Side-chain changes in a nanobody against a bacterial cupin

The surface this nanobody covers is made mostly of loops, with a few strand residues alongside, and it mixes charged side chains with aromatic and aliphatic ones. It belongs to a bacterial cupin type-2 domain-containing protein.

The target sequence is: MEIKVKNLQTALSAIDAYWSPAILASLNGQDVRIAKLKGEFPWHQHDNEDELFFVIKGHLFIDLEAETLDLKEGELVVIPRGTQHRPRSLEEVHILLFEPSGTLNTGNTTNEFTKKELKDLR

The starting nanobody is: EVQLVESGGGVVQPGGSLRLSCAASGFTFSSAFMAWYRQAAGIERELIASIYPSGTTYYVDSVKGRFTISRDNSENTMYLQMNSLRAEDTGLYYCARLGTVGTLKDYWGQGTLVTVSS

Predicted structure:
Amino acid sequence: MEIKVKNLQTALSAIDAYWSPAILASLNGQDVRIAKLKGEFPWHQHDNEDELFFVIKGHLFIDLEAETLDLKEGELVVIPRGTQHRPRSLEEVHILLFEPSGTLNTGNTTNEFTKKELKDLR
Amino acid sequence: EVQLVESGGGVVQPGGSLRLSCAASGFTFSSAFMAWYRQAAGIERELIASIYPSGTTYYVDSVKGRFTISRDNSENTMYLQMNSLRAEDTGLYYCARLGTVGTLKDYWGQGTLVTVSS
Repeated sequence: MEIKVKNLQTALSAIDAYWSPAILASLNGQDVRIAKLKGEFPWHQHDNEDELFFVIKGHLFIDLEAETLDLKEGELVVIPRGTQHRPRSLEEVHILLFEPSGTLNTGNTTNEFTKKELKDLR
Repeated sequence: EVQLVESGGGVVQPGGSLRLSCAASGFTFSSAFMAWYRQAAGIERELIASIYPSGTTYYVDSVKGRFTISRDNSENTMYLQMNSLRAEDTGLYYCARLGTVGTLKDYWGQGTLVTVSS
């Protein structure tokens, strides 16, 4: 297996839809995923997966039941399993996700945002 | 066949009020991420206010407390209530359907002119 250097900007240029994560790399049973976001994602939670959000560029809000997290470029947060959350942005934001392989983007729900198959940029 | 038609612009004195409307068609309005933008002469189009499908709103600081964005999903119409208008509010006001799930593309109306002068 060839060791490949990944460039975030190049990988993001291959993203052609908002809220549609692509797999950039996999390690230890987990994925590094990238996505472009704009607008509002549905409330959801992951029963069995913690999820890291890292802002590559832009400004991300993550609504929690009791507060709203405000993430700027270069900031990250881990949303623990069982935590209801709603990501949203005013303008296009670029993020990196780190979470177990097979994690469904809408968690314990299915709706128009659900992506069962992800673009593979590995 | 996304169509956005703004109306309600006009000439008003400083301190006055106007209500803009954006009639929308060609998409599911209730799930749309909508916004108002403003373009003054010689300046790039700027965001004024946004409204998410959930009804959550955002305003730029310069209009906070003076402008109110709202939507009526039963009439496929977005509104901008503009109060306490100032000369710097003069410009062409655009309705926008912002890209979100399903598309990266933004869609724009043709704009309605607001002139604030004494």

All structures and binding effects here are computed predictions, not experimental findings. Residues are numbered sequentially along each chain, not by an antibody scheme. Each variant is made from the baseline, the best design so far, which at first is the starting nanobody.

Q: The binder's F33, in CDR1, rests against the target's G39 and L90, and its Y58, in CDR2, also meets L90. How do F33->W and Y58->M together look for binding?

A: Poor; predicted binding deteriorates sharply, and no reliable pose emerges. A larger ring at 33 and a missing ring at 58 could each spoil the fit around L90.

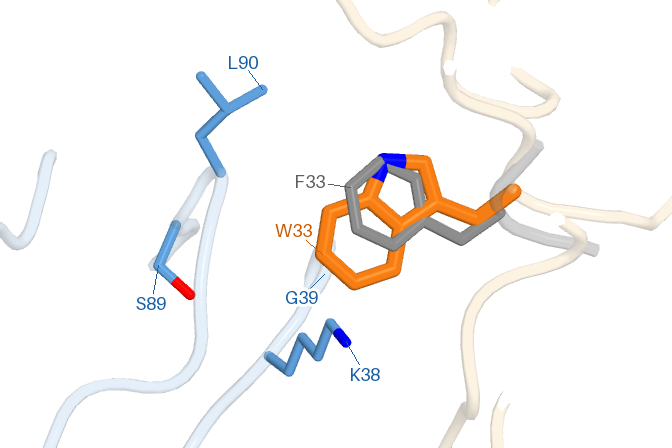
F33->W beside target K38, G39, S89 and L90, with the old side chain gray, the new one orange and the target's residues blue. The close-ups each come from a single predicted structure, whose polar contacts are dashed; some don't hold up in repeat predictions, and the text doesn't count them.

Q: The binder's Y52, in CDR2, lies against target G39, E40, R88 and S89, and hydrogen-bonds to the S89 backbone. Does Y52->F, paired with F33->I over G39 and L90, hurt binding?

A: Yes, it hurts predicted binding badly, leaving the binder's placement uncertain. A hydroxyl and an aromatic ring disappear together, so this variant alone cannot tell us which matters.

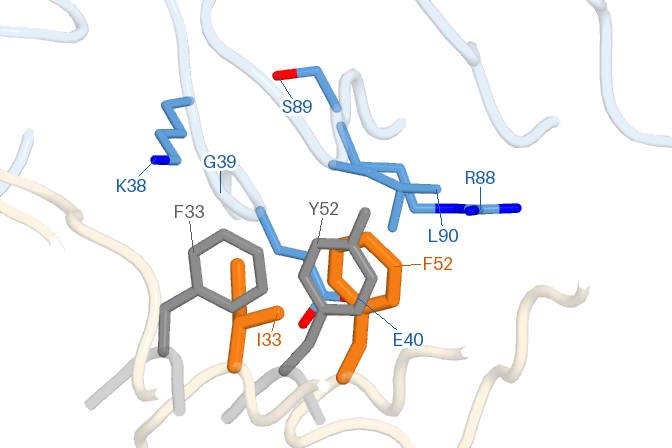
Y52->F and F33->I near target G39, E40, R88, S89 and L90.

Q: The binder's V101, in CDR3, touches target F113. Tell me whether V101->W leaves binding better or worse than the baseline.

A: Worse, in the prediction. The tryptophan reaches target W19 and F41 as well as F113, so the contacts do not explain the loss. Touching more of the target need not mean fitting it better.

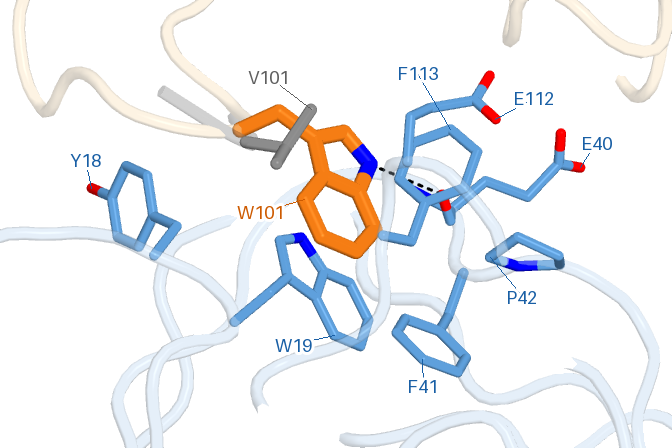
V101->W among target W19, F41 and F113.

Q: The binder's L104, in CDR3, sits along target D16, A17 and Y18. Which direction does binding move with L104->E?

A: Steeply downward, as modelled, with no dependable pose. A carboxylate is probably a poor replacement for nonpolar packing, especially beside the acidic D16.

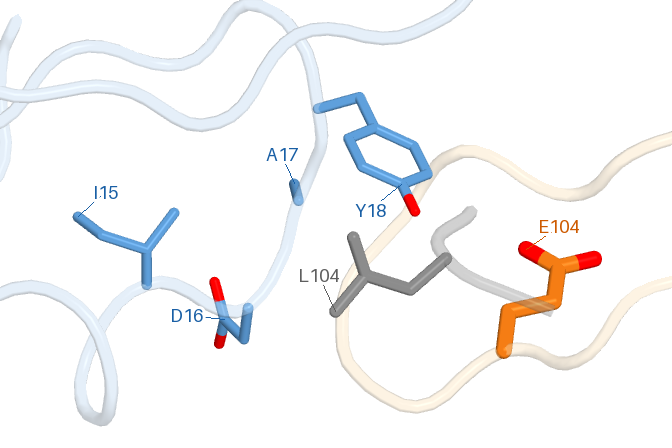
L104->E laid onto the baseline's pose, by target I15, D16, A17 and Y18.

Q: Suppose the side chain against D16, A17 and Y18 stays nonpolar. May I ask whether the L104->F variant binds less or more avidly than the baseline?

A: Far less avidly, by prediction, and its position on the target is unresolved. Hydrophobicity alone seems insufficient; a broad, flat ring may not fit where leucine does.

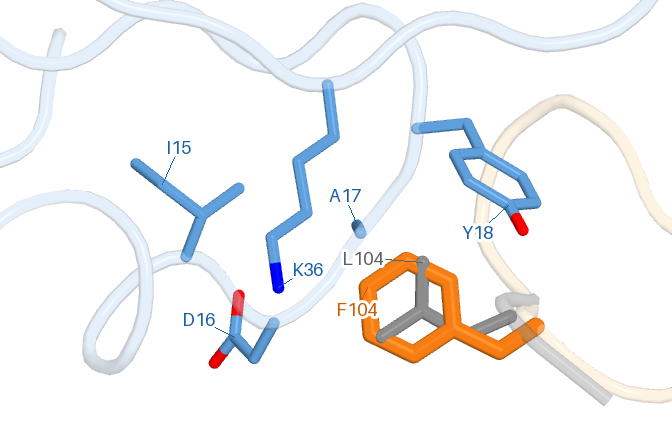
L104->F with target D16, A17, Y18 and K36.

Q: Valine offers that same target loop a shorter branched chain. Could you tell me whether L104->V loses or gains affinity?

A: It loses a great deal of predicted affinity and finds no convincing pose. Valine may fall short of the loop. Taken with glutamate and phenylalanine, it suggests that leucine's shape matters along with its nonpolar character.

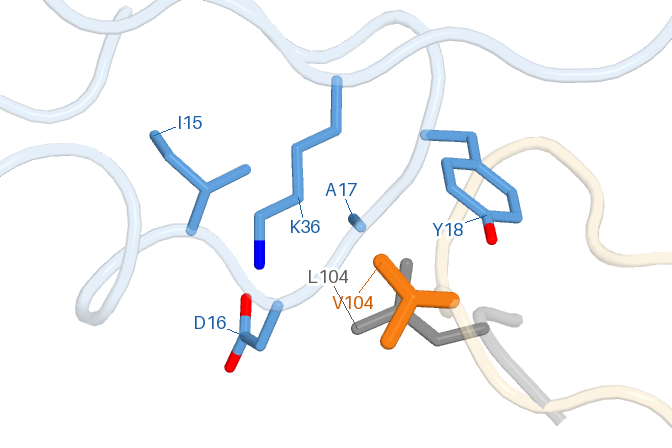
L104->V next to target I15, D16, A17 and Y18.

Q: Return to the binder's Y52, which lies across target G39, E40, R88 and S89. How does Y52->V look for binding?

A: Poor; computed binding falls a long way, and the complex is ill defined. Valine lacks both ring and hydroxyl, and is probably too small to span these two target loops.

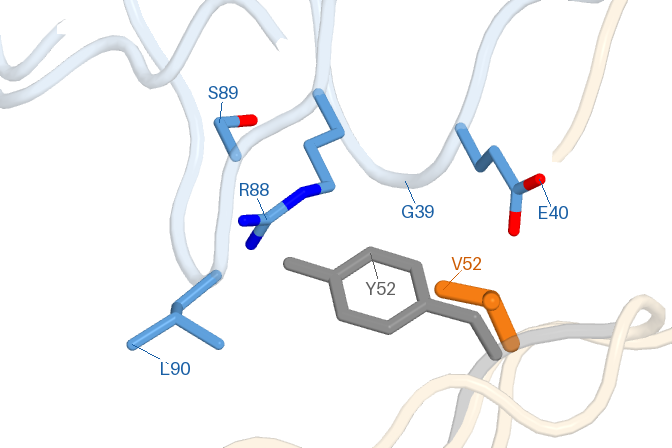
Y52->V facing target G39, E40, R88 and S89.

Q: In CDR3, the binder's D106 forms a salt bridge with target K38, while V101 meets F113. Do V101->I and D106->W hurt binding?

A: Yes, they are predicted to hurt it severely, and no trustworthy pose remains. Tryptophan cannot form the salt bridge, which is a plausible cause, though the larger residue at 101 may contribute.

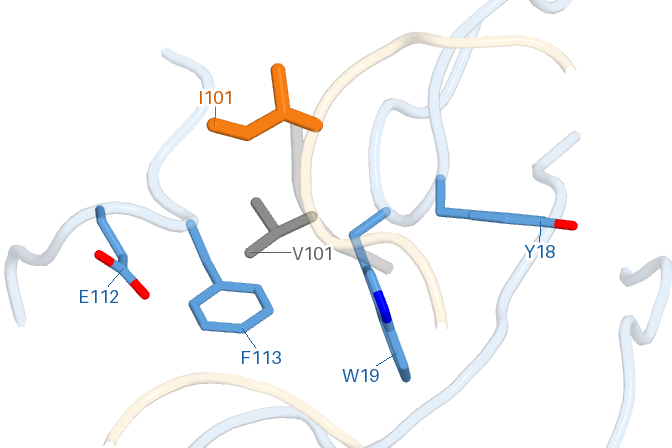
V101->I laid onto the baseline's pose, near target Y18, W19, E112 and F113.

Q: The binder's S54, in CDR2, hydrogen-bonds to target E40 through both backbone and side chain, and Y52 bonds to the S89 backbone. Tell me whether Y52->F with S54->Y leaves binding better or worse.

A: Worse, as computed, with the binding geometry in doubt. A bulky tyrosine is unlikely to reproduce serine's close approach to E40, but this pair alone cannot assign the blame.

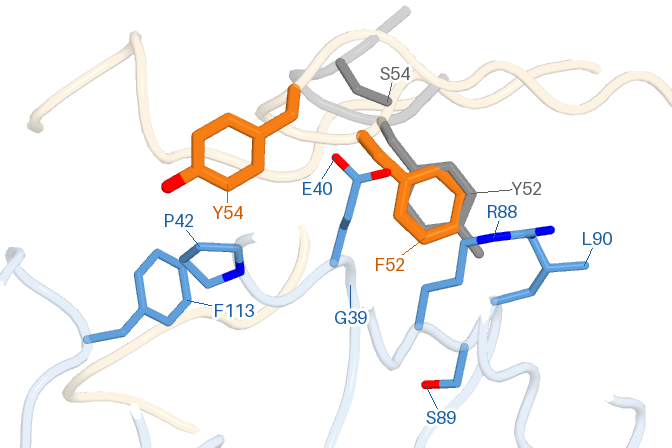
Y52->F and S54->Y around target E40, P42, R88 and S89.

Q: Now take Y52->F alone, removing the hydroxyl that bonds to the target's S89 backbone. Which direction does binding move?

A: Upward, in the prediction, and this variant becomes the baseline. F52 keeps the contacts with target G39, E40, R88 and S89 and adds L90, so ring packing appears to matter more than the hydrogen bond. It also follows that F33->I and S54->Y are the likely liabilities in the earlier pairs with Y52->F.

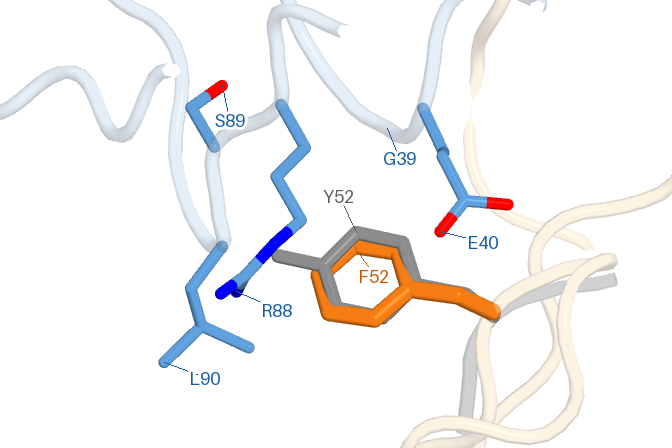
Y52->F against target G39, E40, R88, S89 and L90.

Q: The binder's G99, in CDR3, only grazes target Y18 and K38. May I ask whether G99->L binds less or more avidly than the new baseline?

A: Much less avidly, as modelled, and without a settled pose. Light contact need not mean spare room: leucine may crowd the interface, or the loop may need a backbone shape that glycine allows.

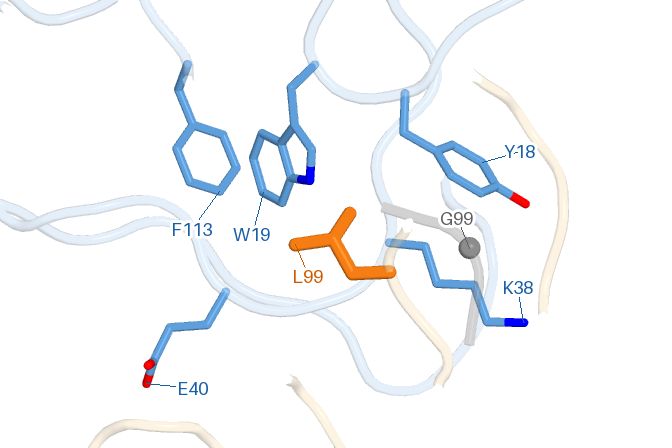
G99->L near target Y18, W19 and K38.

Q: The binder's P53, in CDR2, leans on target E40, and F33 covers G39 and L90. Would you tell me whether F33->E with P53->H loses or gains affinity?

A: It loses heavily in predicted affinity, with no clear placement. A charge against nonpolar L90 could be costly, and so could giving up proline's constraint on the loop.

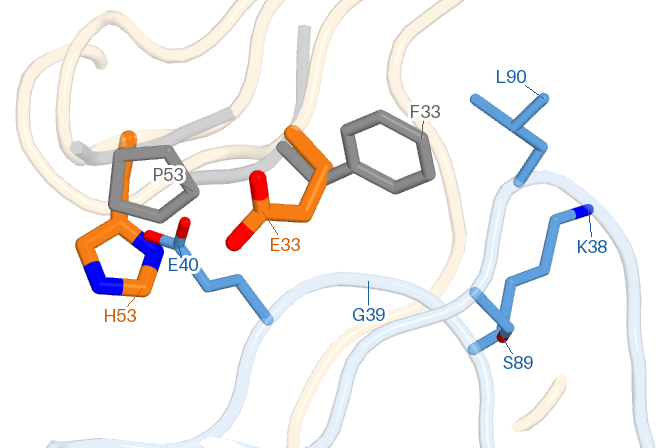
F33->E and P53->H beside target G39, E40 and L90.

Q: The binder's F52 now touches target G39, E40 and R88 through L90, while G99 brushes Y18 and K38. How do F52->G and G99->L look for binding?

A: Poor; expected binding deteriorates greatly, and the pose is unreliable. G99->L is already damaging alone, so we cannot say what removing the ring adds.

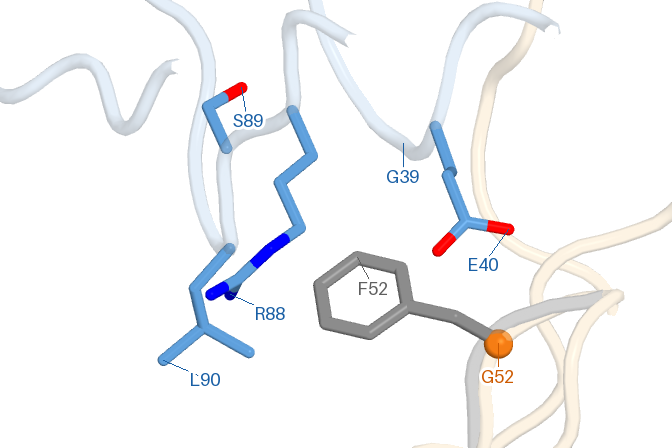
F52->G laid onto the baseline's pose, with target G39, E40, R88 and L90.

Q: The binder's S50, in CDR2, just reaches target L90, and D106 pairs with K38. Do S50->M and D106->R hurt binding?

A: Yes, modelled binding suffers greatly, and no firm pose appears. Arginine would put a positive charge opposite K38, and methionine may crowd L90; either could be responsible.

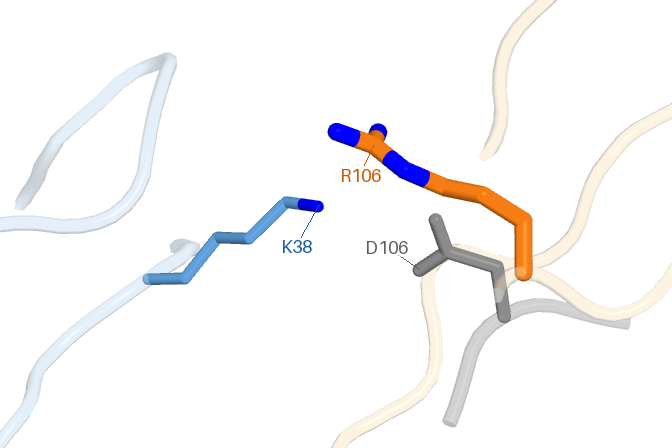
D106->R laid onto the baseline's pose, opposite target K38.

Q: The binder's G99 skims target Y18 and K38, the lysine that D106 bridges to. Tell me whether G99->F with D106->W leaves binding better or worse.

A: Far worse, by prediction, with the arrangement of the complex uncertain. Bulk at 99 and loss of the acid at 106 are both familiar suspects, and this variant does not separate them.

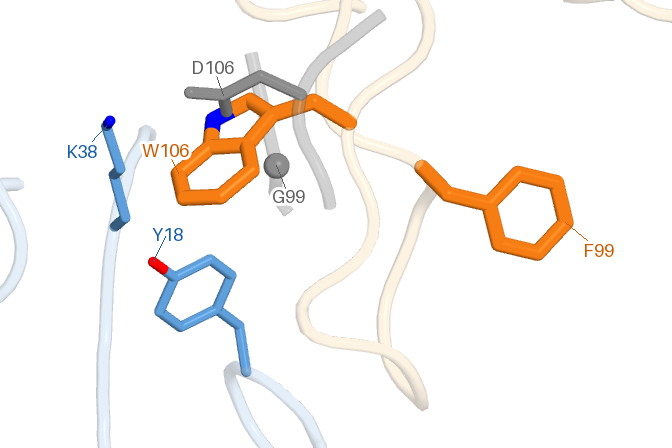
D106->W and G99->F by target Y18 and K38.

Q: In CDR2, the binder's T56 makes only glancing contact with target E40 and R86, while P53 rests on E40. Which direction does binding move with P53->N and T56->R?

A: Upward, as computed, and both mutations enter the baseline. N53 lies against target E40 and hydrogen-bonds to its backbone and side chain. R56 forms a salt bridge with target D63 and packs against R88, although its charge sits near those of R86 and R88. Either set of new contacts could account for the gain.

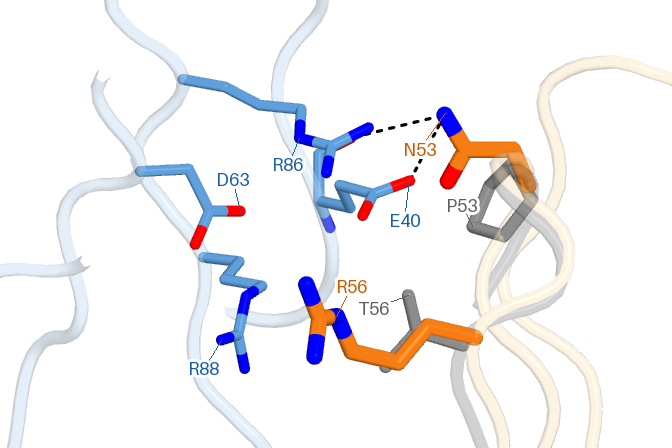
T56->R and P53->N with target E40, D63, R86 and R88.

Q: The binder's N53 now hydrogen-bonds to target E40. May I ask whether restoring proline, N53->P, makes it bind less or more avidly?

A: More avidly, in the prediction, so the baseline now carries F52, P53 and R56. Proline simply packs against E40, and elsewhere the backbone of the binder's G99 gains a hydrogen bond to target W19. A stiffer CDR2 may be worth more than asparagine's bonds. The previous gain can now be traced to T56->R.

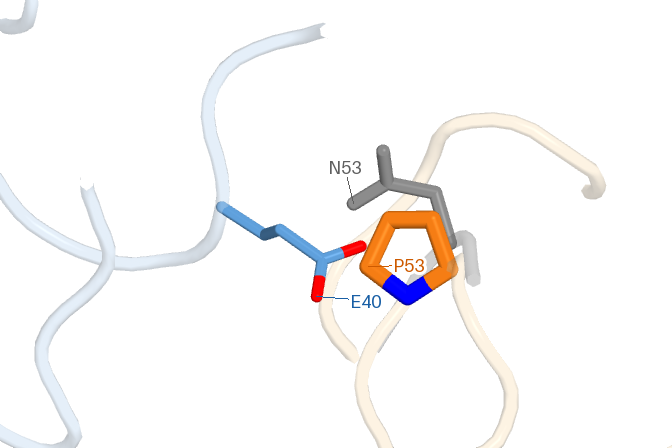
N53->P beside target E40.

Q: In this baseline, the binder's F33 contacts target K38, G39 and L90. I'd be thankful if you could tell me whether F33->M loses or gains affinity.

A: It loses predicted affinity, so F33 stays. Methionine keeps G39 and L90 but not K38, and the bond from binder G99 to target W19 disappears. Since no replacement tried at 33 fares well, phenylalanine's size and flatness probably suit this spot.

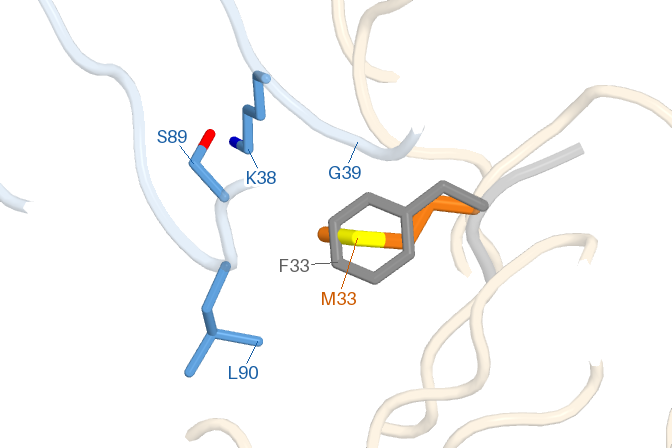
F33->M near target K38, G39, S89 and L90.

Q: The binder's R56 bridges to target D63 while lying against R88 and near R86, and D106 bridges to K38. How do R56->L and D106->E look for binding?

A: Promising: predicted binding improves, and this becomes the baseline. L56 keeps the packing on R88 and E106 keeps the bridge to K38, though the D63 bridge goes, as does a contact between binder L104 and target K36. Leucine may relieve repulsion from the target's arginines, and the longer acid may reach K38 more comfortably, but neither is tested alone.

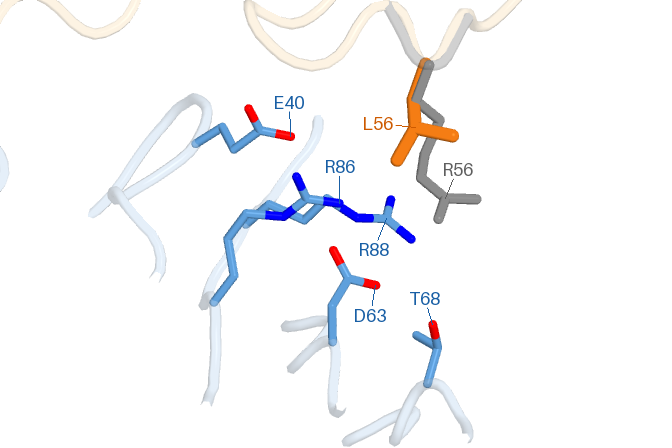
R56->L among target D63, R86 and R88.

That variant is the best overall. It differs from the start by Y52->F, T56->L and D106->E, and is predicted to bind far better, with a confidently modelled interface.

Its sequence is: EVQLVESGGGVVQPGGSLRLSCAASGFTFSSAFMAWYRQAAGIERELIASIFPSGLTYYVDSVKGRFTISRDNSENTMYLQMNSLRAEDTGLYYCARLGTVGTLKEYWGQGTLVTVSS

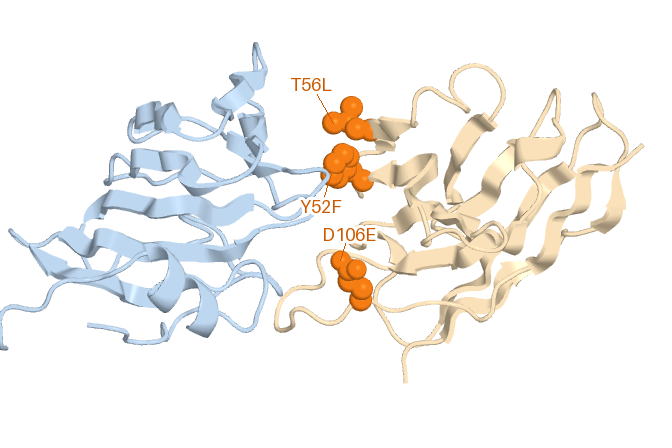
The whole final complex, with the target pale blue, the binder pale orange and the side chains that differ from the start as orange spheres.

What, then, does this target want? The predictions favor aromatic packing around its G39 and L90, from phenylalanines at binder positions 33 and 52, with Y58 also on L90. At target E40, they favor the binder's rigid P53 and small, hydrogen-bonding S54. Position 56 does well with a side chain that packs on target R88, and position 106 with an acid facing K38; leucine with glutamate is the best combination seen.

Elsewhere in CDR3, they favor glycine at 99, a compact valine at 101 against target W19, E112 and F113, and leucine at 104 along D16 to Y18, where binder T103 and L104 also make backbone hydrogen bonds. They argue against bulk at 54, 99 or 101, against losing the ring at 33 or 52, and against a charged, aromatic or shorter residue at 104. Removing the acid at 106 also looks unwise, although that evidence comes only from paired mutations.